Designing a helical binder for a bacterial carrier domain

How does a small protein grip a surface where greasy side chains lie beside charged ones? The target, a carrier domain-containing protein from Bacillales, offers a mostly helical site with exposed methionine and valine next to several carboxylates. A binder must cover the nonpolar parts without stranding charges away from water.

The target sequence: MSKQTPEAIQEWIIDQICELTDLEASEIHPEEPFASYGLDSMSTVTLVGDLEEWLGLRLAATLLWDYPTIDALSVYLAELSAD

The starting binder, a miniprotein of 94 residues: SKRREKNEKYLKRKLRELIEFIEEEEEEGEDEEAYEYIEREIDFLIDALIQLFKKNPKIDKILELFKKNLKFQSLKEYKEVIEILKEILKKIEQ

Computed backbone of the complex, before any changes:
Amino acid sequence: MSKQTPEAIQEWIIDQICELTDLEASEIHPEEPFASYGLDSMSTVTLVGDLEEWLGLRLAATLLWDYPTIDALSVYLAELSAD
Amino acid sequence: SKRREKNEKYLKRKLRELIEFIEEEEEEGEDEEAYEYIEREIDFLIDALIQLFKKNPKIDKILELFKKNLKFQSLKEYKEVIEILKEILKKIEQ
């Protein structure tokens, strides 16, 4: 499993959202809901699947519903990867 | 494409994992939290599969039909849900 800090996970997610959308990093605010960026189901699959691969975890497909902001998700994933 | 293949592999694996989870819940008895998780996962996975197979009208029509038949108020029949999900998995693995 890849142990990461919340800050590292946050930066990684921001970069992925920039690749999945036309947004710049400066337009991505970690406290905003993922829904505000217009991610469709396949972009969500891509993001969660890439998180699984990077962190060596198994993550629910609906992860973003439980942790709907980059801040919340990053903290959760950091705690999960620490074990 | 490689991205599409990666996403397809991911969705197939998640569907298989969900089937296994439901089979375990059927054997161990049902609780409300498991029921809500299952309903939420089915909704998402089916929608994602419909989007992925949008240009394959045979699979697209089958998935839309299964989505209508997987009304979540009737998830008390886990065996029927398991059977439907297994049929979906079989069709997309062809």

All structures and binding effects here are model predictions, and experiments might disagree. Each candidate carries mutations in the binder and is compared with the parent, the best design so far.

What happens with Tyr37Met/Leu52Ile? In the binder's second helix, Tyr37 grazes target Ala60 and Leu52 rests on target Met42. The candidate ranks lower, with no reliable binding arrangement, so neither mutation can be singled out.

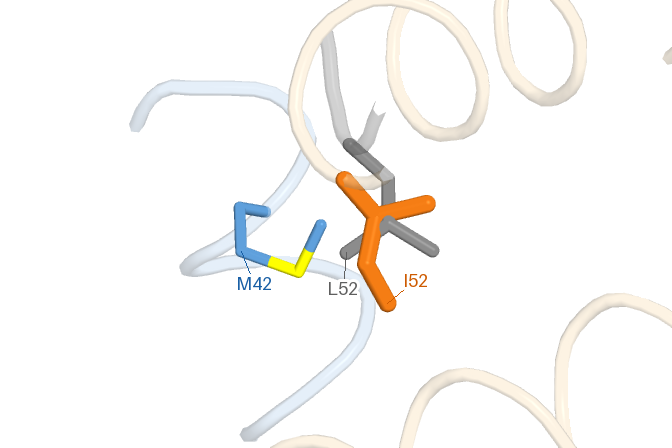
Leu52Ile beside target Met42, with the old side chain gray, the new one orange and target residues blue. These views use one predicted model apiece and draw its polar contacts as dashes; the description keeps to bonds found in a majority of the models.

What does Arg13Glu do? This first-helix arginine forms a salt bridge with target Glu52 while lying against the like-charged target Arg58. Predicted binding is reduced. Glu13 finds no lasting partner, and binder Glu41 loses a hydrogen bond to the target backbone. Pairing with the carboxylate probably outweighs any repulsion between the arginines.

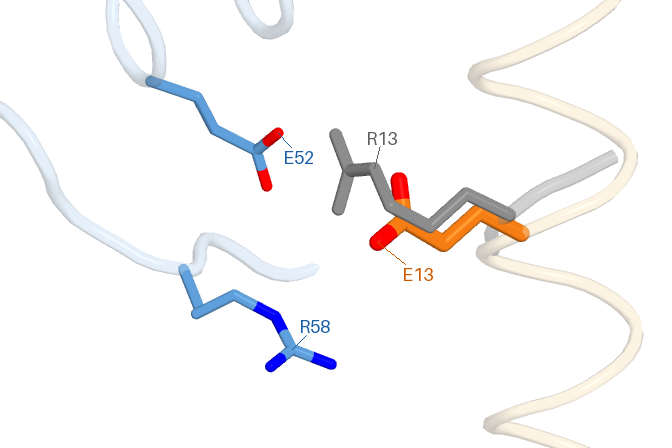
Arg13Glu with target Glu52 and Arg58.

How does Arg40Thr/Glu41Asp fare? On the second helix, Arg40 pairs with target Asp66, and Glu41 hydrogen-bonds to target Thr62. The combination is predicted to be harmful and cannot be placed with confidence. Shorter side chains may fail to reach those partners.

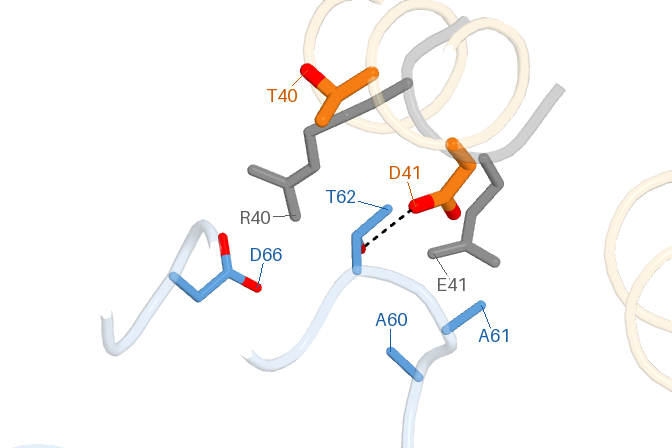
Arg40Thr/Glu41Asp near target Ala60, Ala61, Thr62 and Asp66.

And Phe44Asn? The ring projects from the second helix onto target Ser41, Thr44, Val45, Ala61 and Thr62. Predicted binding is greatly reduced, and the docking becomes uncertain. A small polar amide presumably cannot replace the ring's broad nonpolar cover.

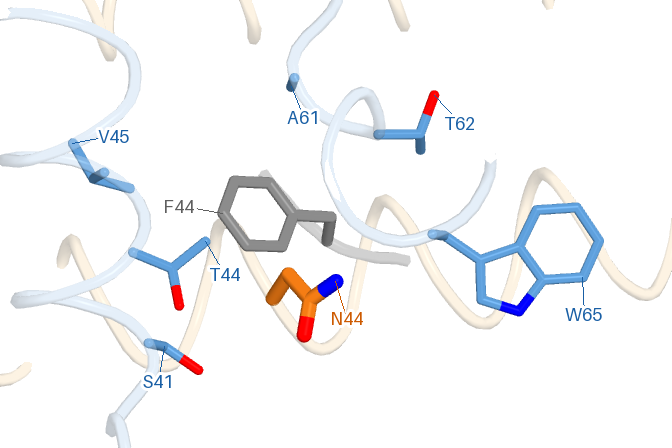
Phe44Asn among target Ser41, Thr44, Val45, Ala61, Thr62 and Trp65.

What follows from Arg3Lys/Glu17Leu? Along the first helix, Arg3 touches target Thr46 and pairs with target Asp50, while Glu17 pairs with target Arg58. This candidate ranks far lower, without a trustworthy complex. Lysine keeps the charge but not arginine's flat bonding group, and leucine cannot form salt bridges; either could matter.

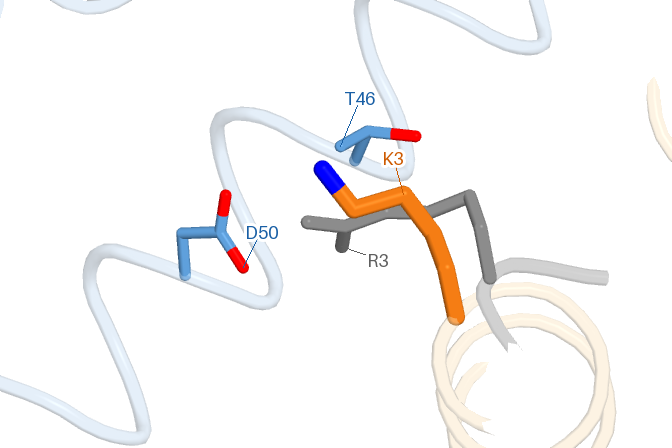
Arg3Lys with target Thr46 and Asp50.

What about Leu11Trp/Arg13Gln? Leu11 brushes target Met42 and Val45, and Arg13 bridges to target Glu52. The pair is predicted to be very harmful, leaving no dependable placement. Crowding by tryptophan, the lost charge, or both may be responsible.

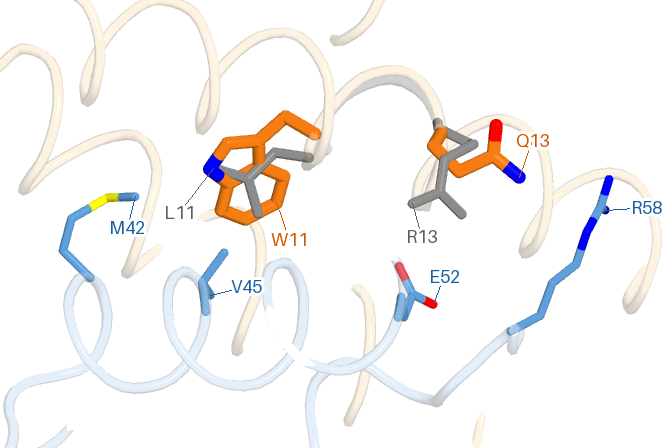
Leu11Trp/Arg13Gln near target Met42, Val45, Glu52 and Arg58.

Where does Arg40Glu/Ala48Ser land? Arg40 has its salt bridge to target Asp66, and Ala48 lightly contacts target Ser41, Met42 and Val45. It ranks lower, and its position on the target is unclear. Plausible costs are an acid facing an acid and a hydroxyl beside nonpolar groups.

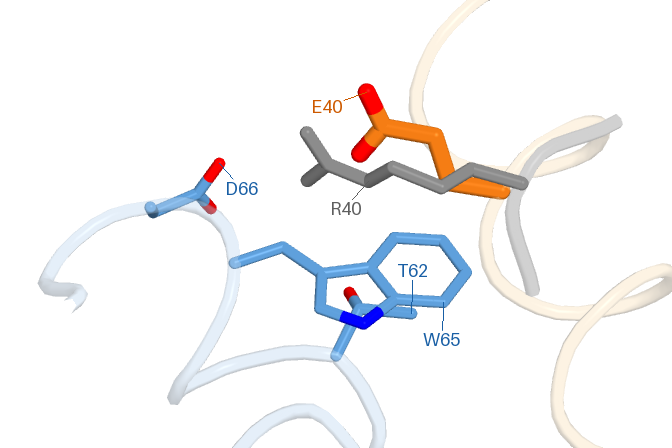
Arg40Glu near target Thr62, Trp65 and Asp66.

What comes of Asn7Asp/Lys14Asn? Asn7 meets target Met42 and Val45 and hydrogen-bonds to target Thr46; Lys14 engages target Glu52 and the Leu59 backbone. Predicted binding is improved, and this becomes the parent. Asp7 keeps Met42 and Thr46, while Asn14 bonds to the target's Ala61 backbone. Binder Tyr10 gains target Val48 and the Leu59 backbone, although binder Glu41 loses hydrogen bonds. A closer fit against the target loop may explain the gain, which belongs to the pair.

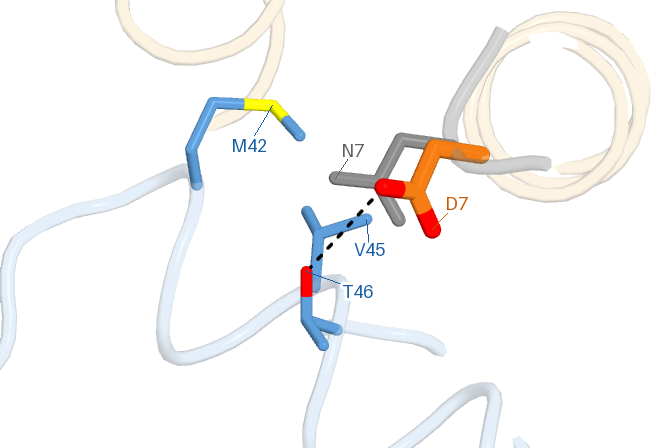
Asn7Asp with target Met42, Val45 and Thr46.

How does the new parent respond to Arg3Gln/Lys6Thr? Both old residues pair with target Asp50, and Lys6 also with target Glu53. The candidate ranks far lower and has no convincing docked structure. Removing positive charge opposite this acidic stretch is the likely cause.

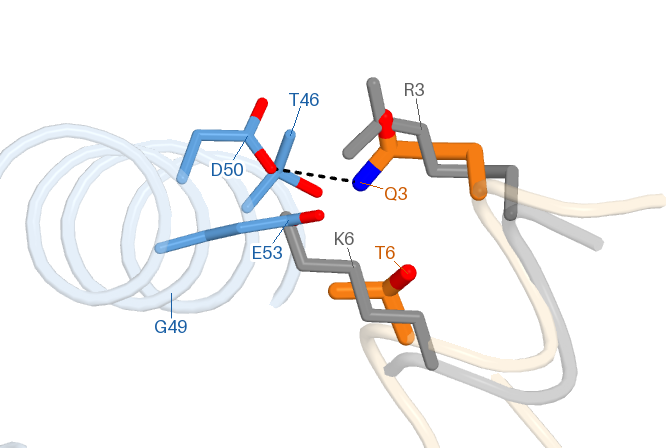
Arg3Gln/Lys6Thr near target Thr46, Gly49, Asp50 and Glu53.

What is the effect of Tyr10Leu/Arg40Phe? Tyr10 covers target Val45, Val48, Gly49, Glu52 and Ala61 and hydrogen-bonds to the loop backbone; Arg40 now leans on target Trp65. Predicted binding is reduced. Leu10 retains only the valines and Ala61, while Phe40 meets Thr62 and Trp65, which binder Phe44 no longer reaches. The new packing may not repay the loss of tyrosine's ring and hydroxyl.

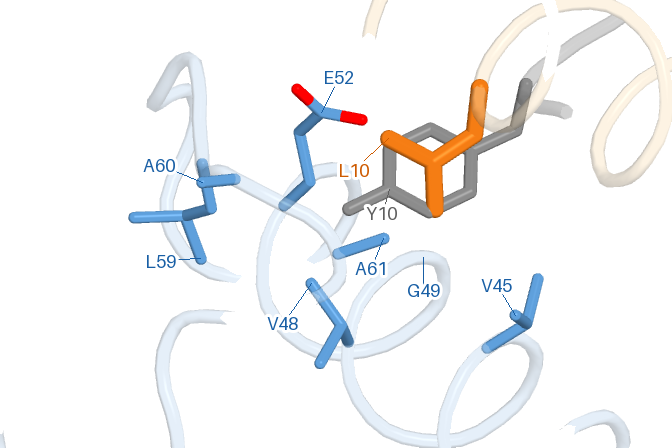
Tyr10Leu among target Val45, Val48, Gly49, Glu52, Leu59, Ala60 and Ala61.

What happens with Arg3Asn/Asp7Lys? Arg3 pairs with target Asp50, and Asp7 contacts target Met42 and Thr46. The change is predicted to be very harmful, with no credible binding geometry. Asparagine gives up the salt bridge, and lysine may be too long for position 7.

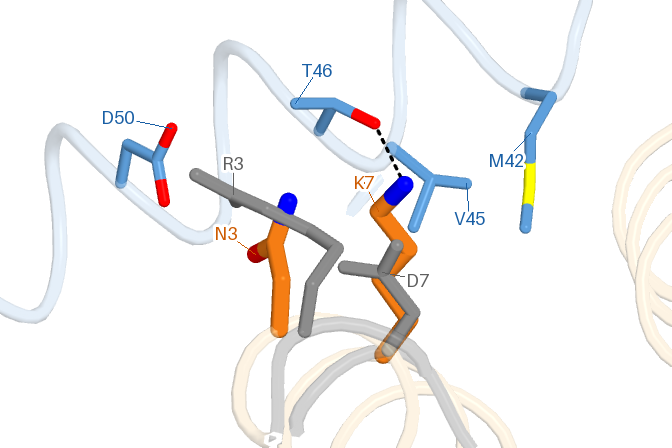
Arg3Asn/Asp7Lys near target Met42, Val45, Thr46 and Asp50.

What does Leu52Phe do? The leucine sits against target Met42. This candidate ranks higher and is carried forward. Phe52 holds the same partner and binder Leu11 now joins it, though Asp7 loses its hydrogen bond to target Thr46. An aromatic face probably encloses methionine's polarizable side chain better.

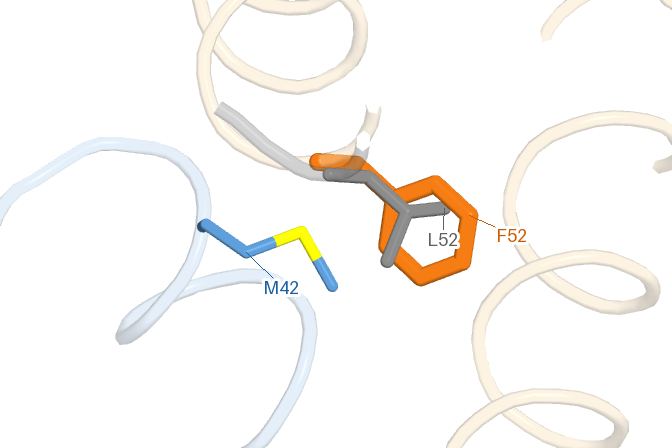
Leu52Phe beside target Met42.

And Glu27Lys, at a first-helix position with no lasting target contact? Predicted binding is essentially unchanged, and the parent stays. Lys27 is equally unengaged, which likely explains why reversing the charge matters so little.

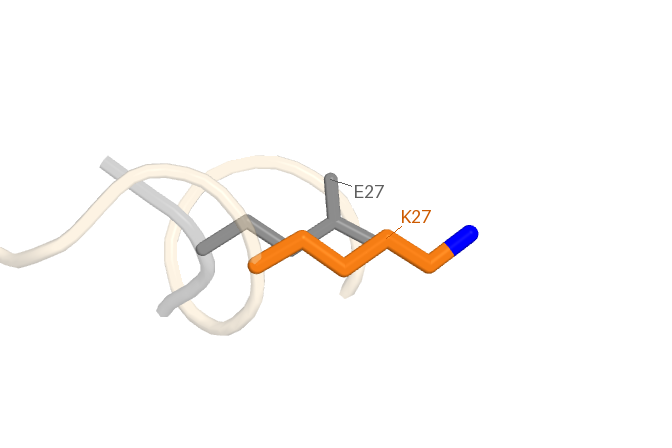
Glu27Lys, with no target residue close enough to draw.

How does Glu17Arg/Glu41Asp fare? Glu17 pairs with target Arg58, and Glu41 touches and hydrogen-bonds to target Thr62. The pair is predicted to be helpful and becomes the parent. Arg17 bridges to target Glu52, bonds to the Leu59 backbone and lies along Arg58 despite their like charges; Asp41 only skims Thr62 and Trp65. Binder Lys9 gains target Glu53, Asp7 regains its hydrogen bond, and Tyr10 shifts toward target Thr46. Better pairing with the target's acids is a plausible reason, though Arg17 is never tested alone.

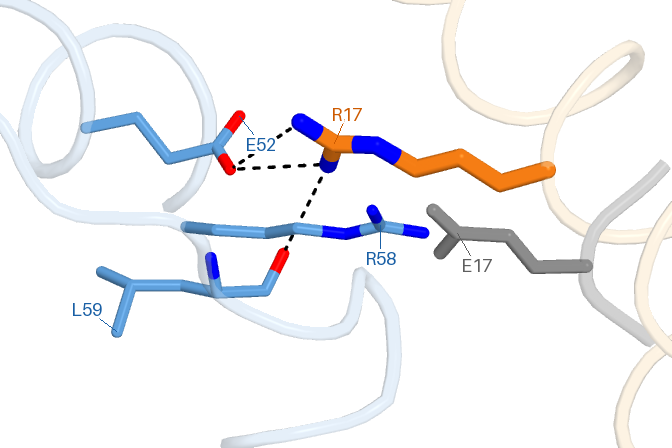
Glu17Arg with target Glu52, Arg58 and Leu59.

What about Asn56Asp, in a binder loop that makes no steady contact with the target? It ranks higher and is kept. Asp56 has no steady partner either, so the contacts do not explain this result.

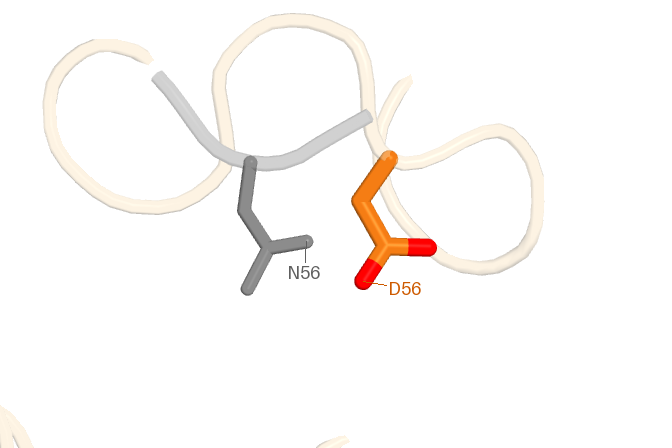
Asn56Asp, with the old binder laid onto the new pose and no target residue close enough to draw.

What follows from Asp7Ser/Arg40Glu? Asp7 touches target Met42 and hydrogen-bonds to target Thr46, while Arg40 rests on target Trp65. Predicted binding is sharply reduced, and no placement is reliable. Serine may fall short of Thr46, and glutamate again brings negative charge near target Asp66.

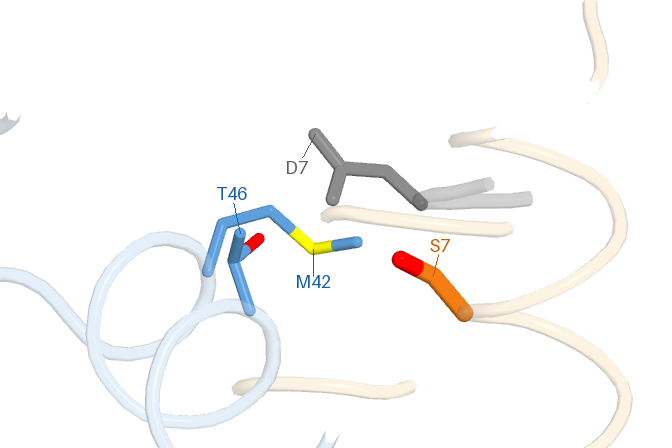
Asp7Ser with target Met42 and Thr46.

Where does Tyr10Leu/Ala48Phe land? Tyr10 now lies over target Thr46, Gly49, Asp50 and Glu53, hydrogen-bonding to Asp50 and the Gly49 backbone; Ala48 fits against target Ser41 and Met42. The candidate ranks far lower. The binder docks differently, with Leu10 on target Leu20 and Met42, and Phe48 also on Met42. Losing tyrosine's bonds or overfilling alanine's space could drive the move.

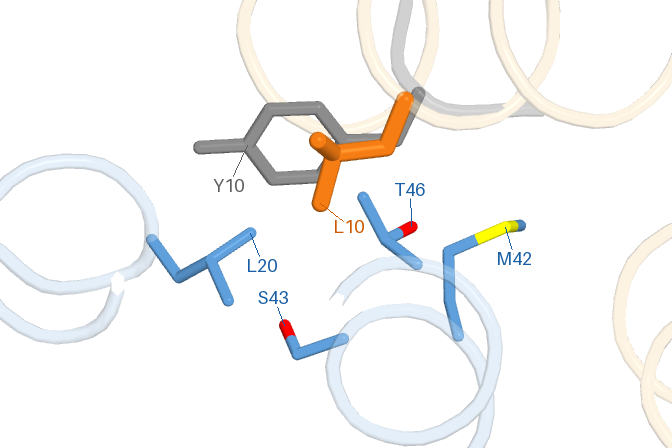
Tyr10Leu near target Leu20, Met42, Ser43 and Thr46, with the old binder laid onto the new pose.

What comes of Tyr10Ile/Arg13Tyr? Tyr10 has those same contacts, and Arg13 pairs with target Glu52 and Glu53. The mutations are predicted to be very harmful. Ile10 touches just Val45 and Gly49 of the target, and Tyr13 only grazes Glu52 and Arg58. Binder Lys6 takes over Glu53 from Lys9, apparently too little to offset the lost polar bonds.

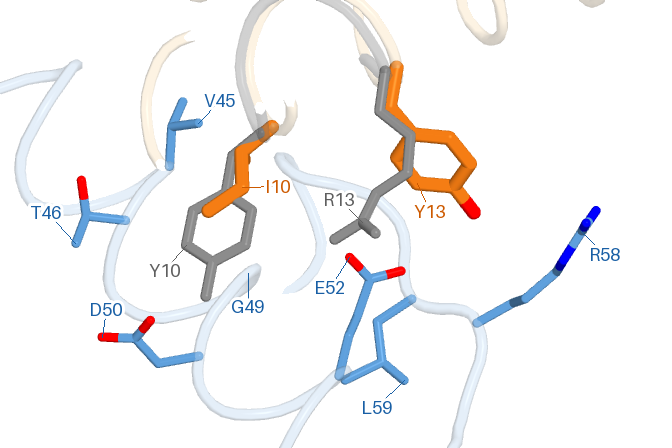
Tyr10Ile/Arg13Tyr near target Val45, Thr46, Gly49, Asp50, Glu52, Arg58 and Leu59.

The best design therefore carries Asn7Asp/Lys14Asn/Glu17Arg/Glu41Asp/Leu52Phe/Asn56Asp. It ranks far higher than the start, and its interface is confidently predicted.

Its sequence: SKRREKDEKYLKRNLRRLIEFIEEEEEEGEDEEAYEYIERDIDFLIDALIQFFKKDPKIDKILELFKKNLKFQSLKEYKEVIEILKEILKKIEQ

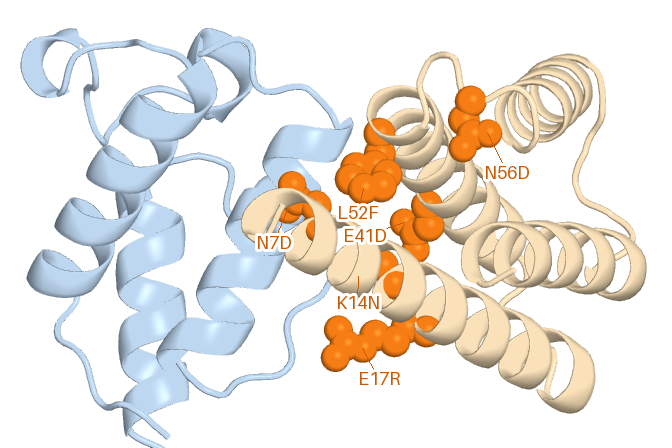
The final complex, with the target pale blue, the binder pale orange and side chains that differ from the start as orange spheres.

So what does this target want? The predictions favor a nonpolar center, with binder Phe44 spread across the surface around target Val45, and binder Leu11, Ala48 and Phe52 gathered on target Met42. Alongside, binder Gln51 bonds to the target backbone and Arg40 leans on target Trp65. They also favor positive side chains along the first helix, with Arg3 and Lys6 facing target Asp50, and Lys9, Arg13 and Arg17 facing target Glu52 and Glu53. Among these, binder position 7 suits a compact polar group such as aspartate that reaches target Thr46, and position 10 suits tyrosine, which both covers surface and hydrogen-bonds.

The predictions argue against a small polar residue at binder position 44 and an acid at 13. With less certainty, since these mutations come in pairs, they also discourage removing positive charge at 3 and 6, an aliphatic residue at 10, an acid at 40, and added bulk at 11 or 48.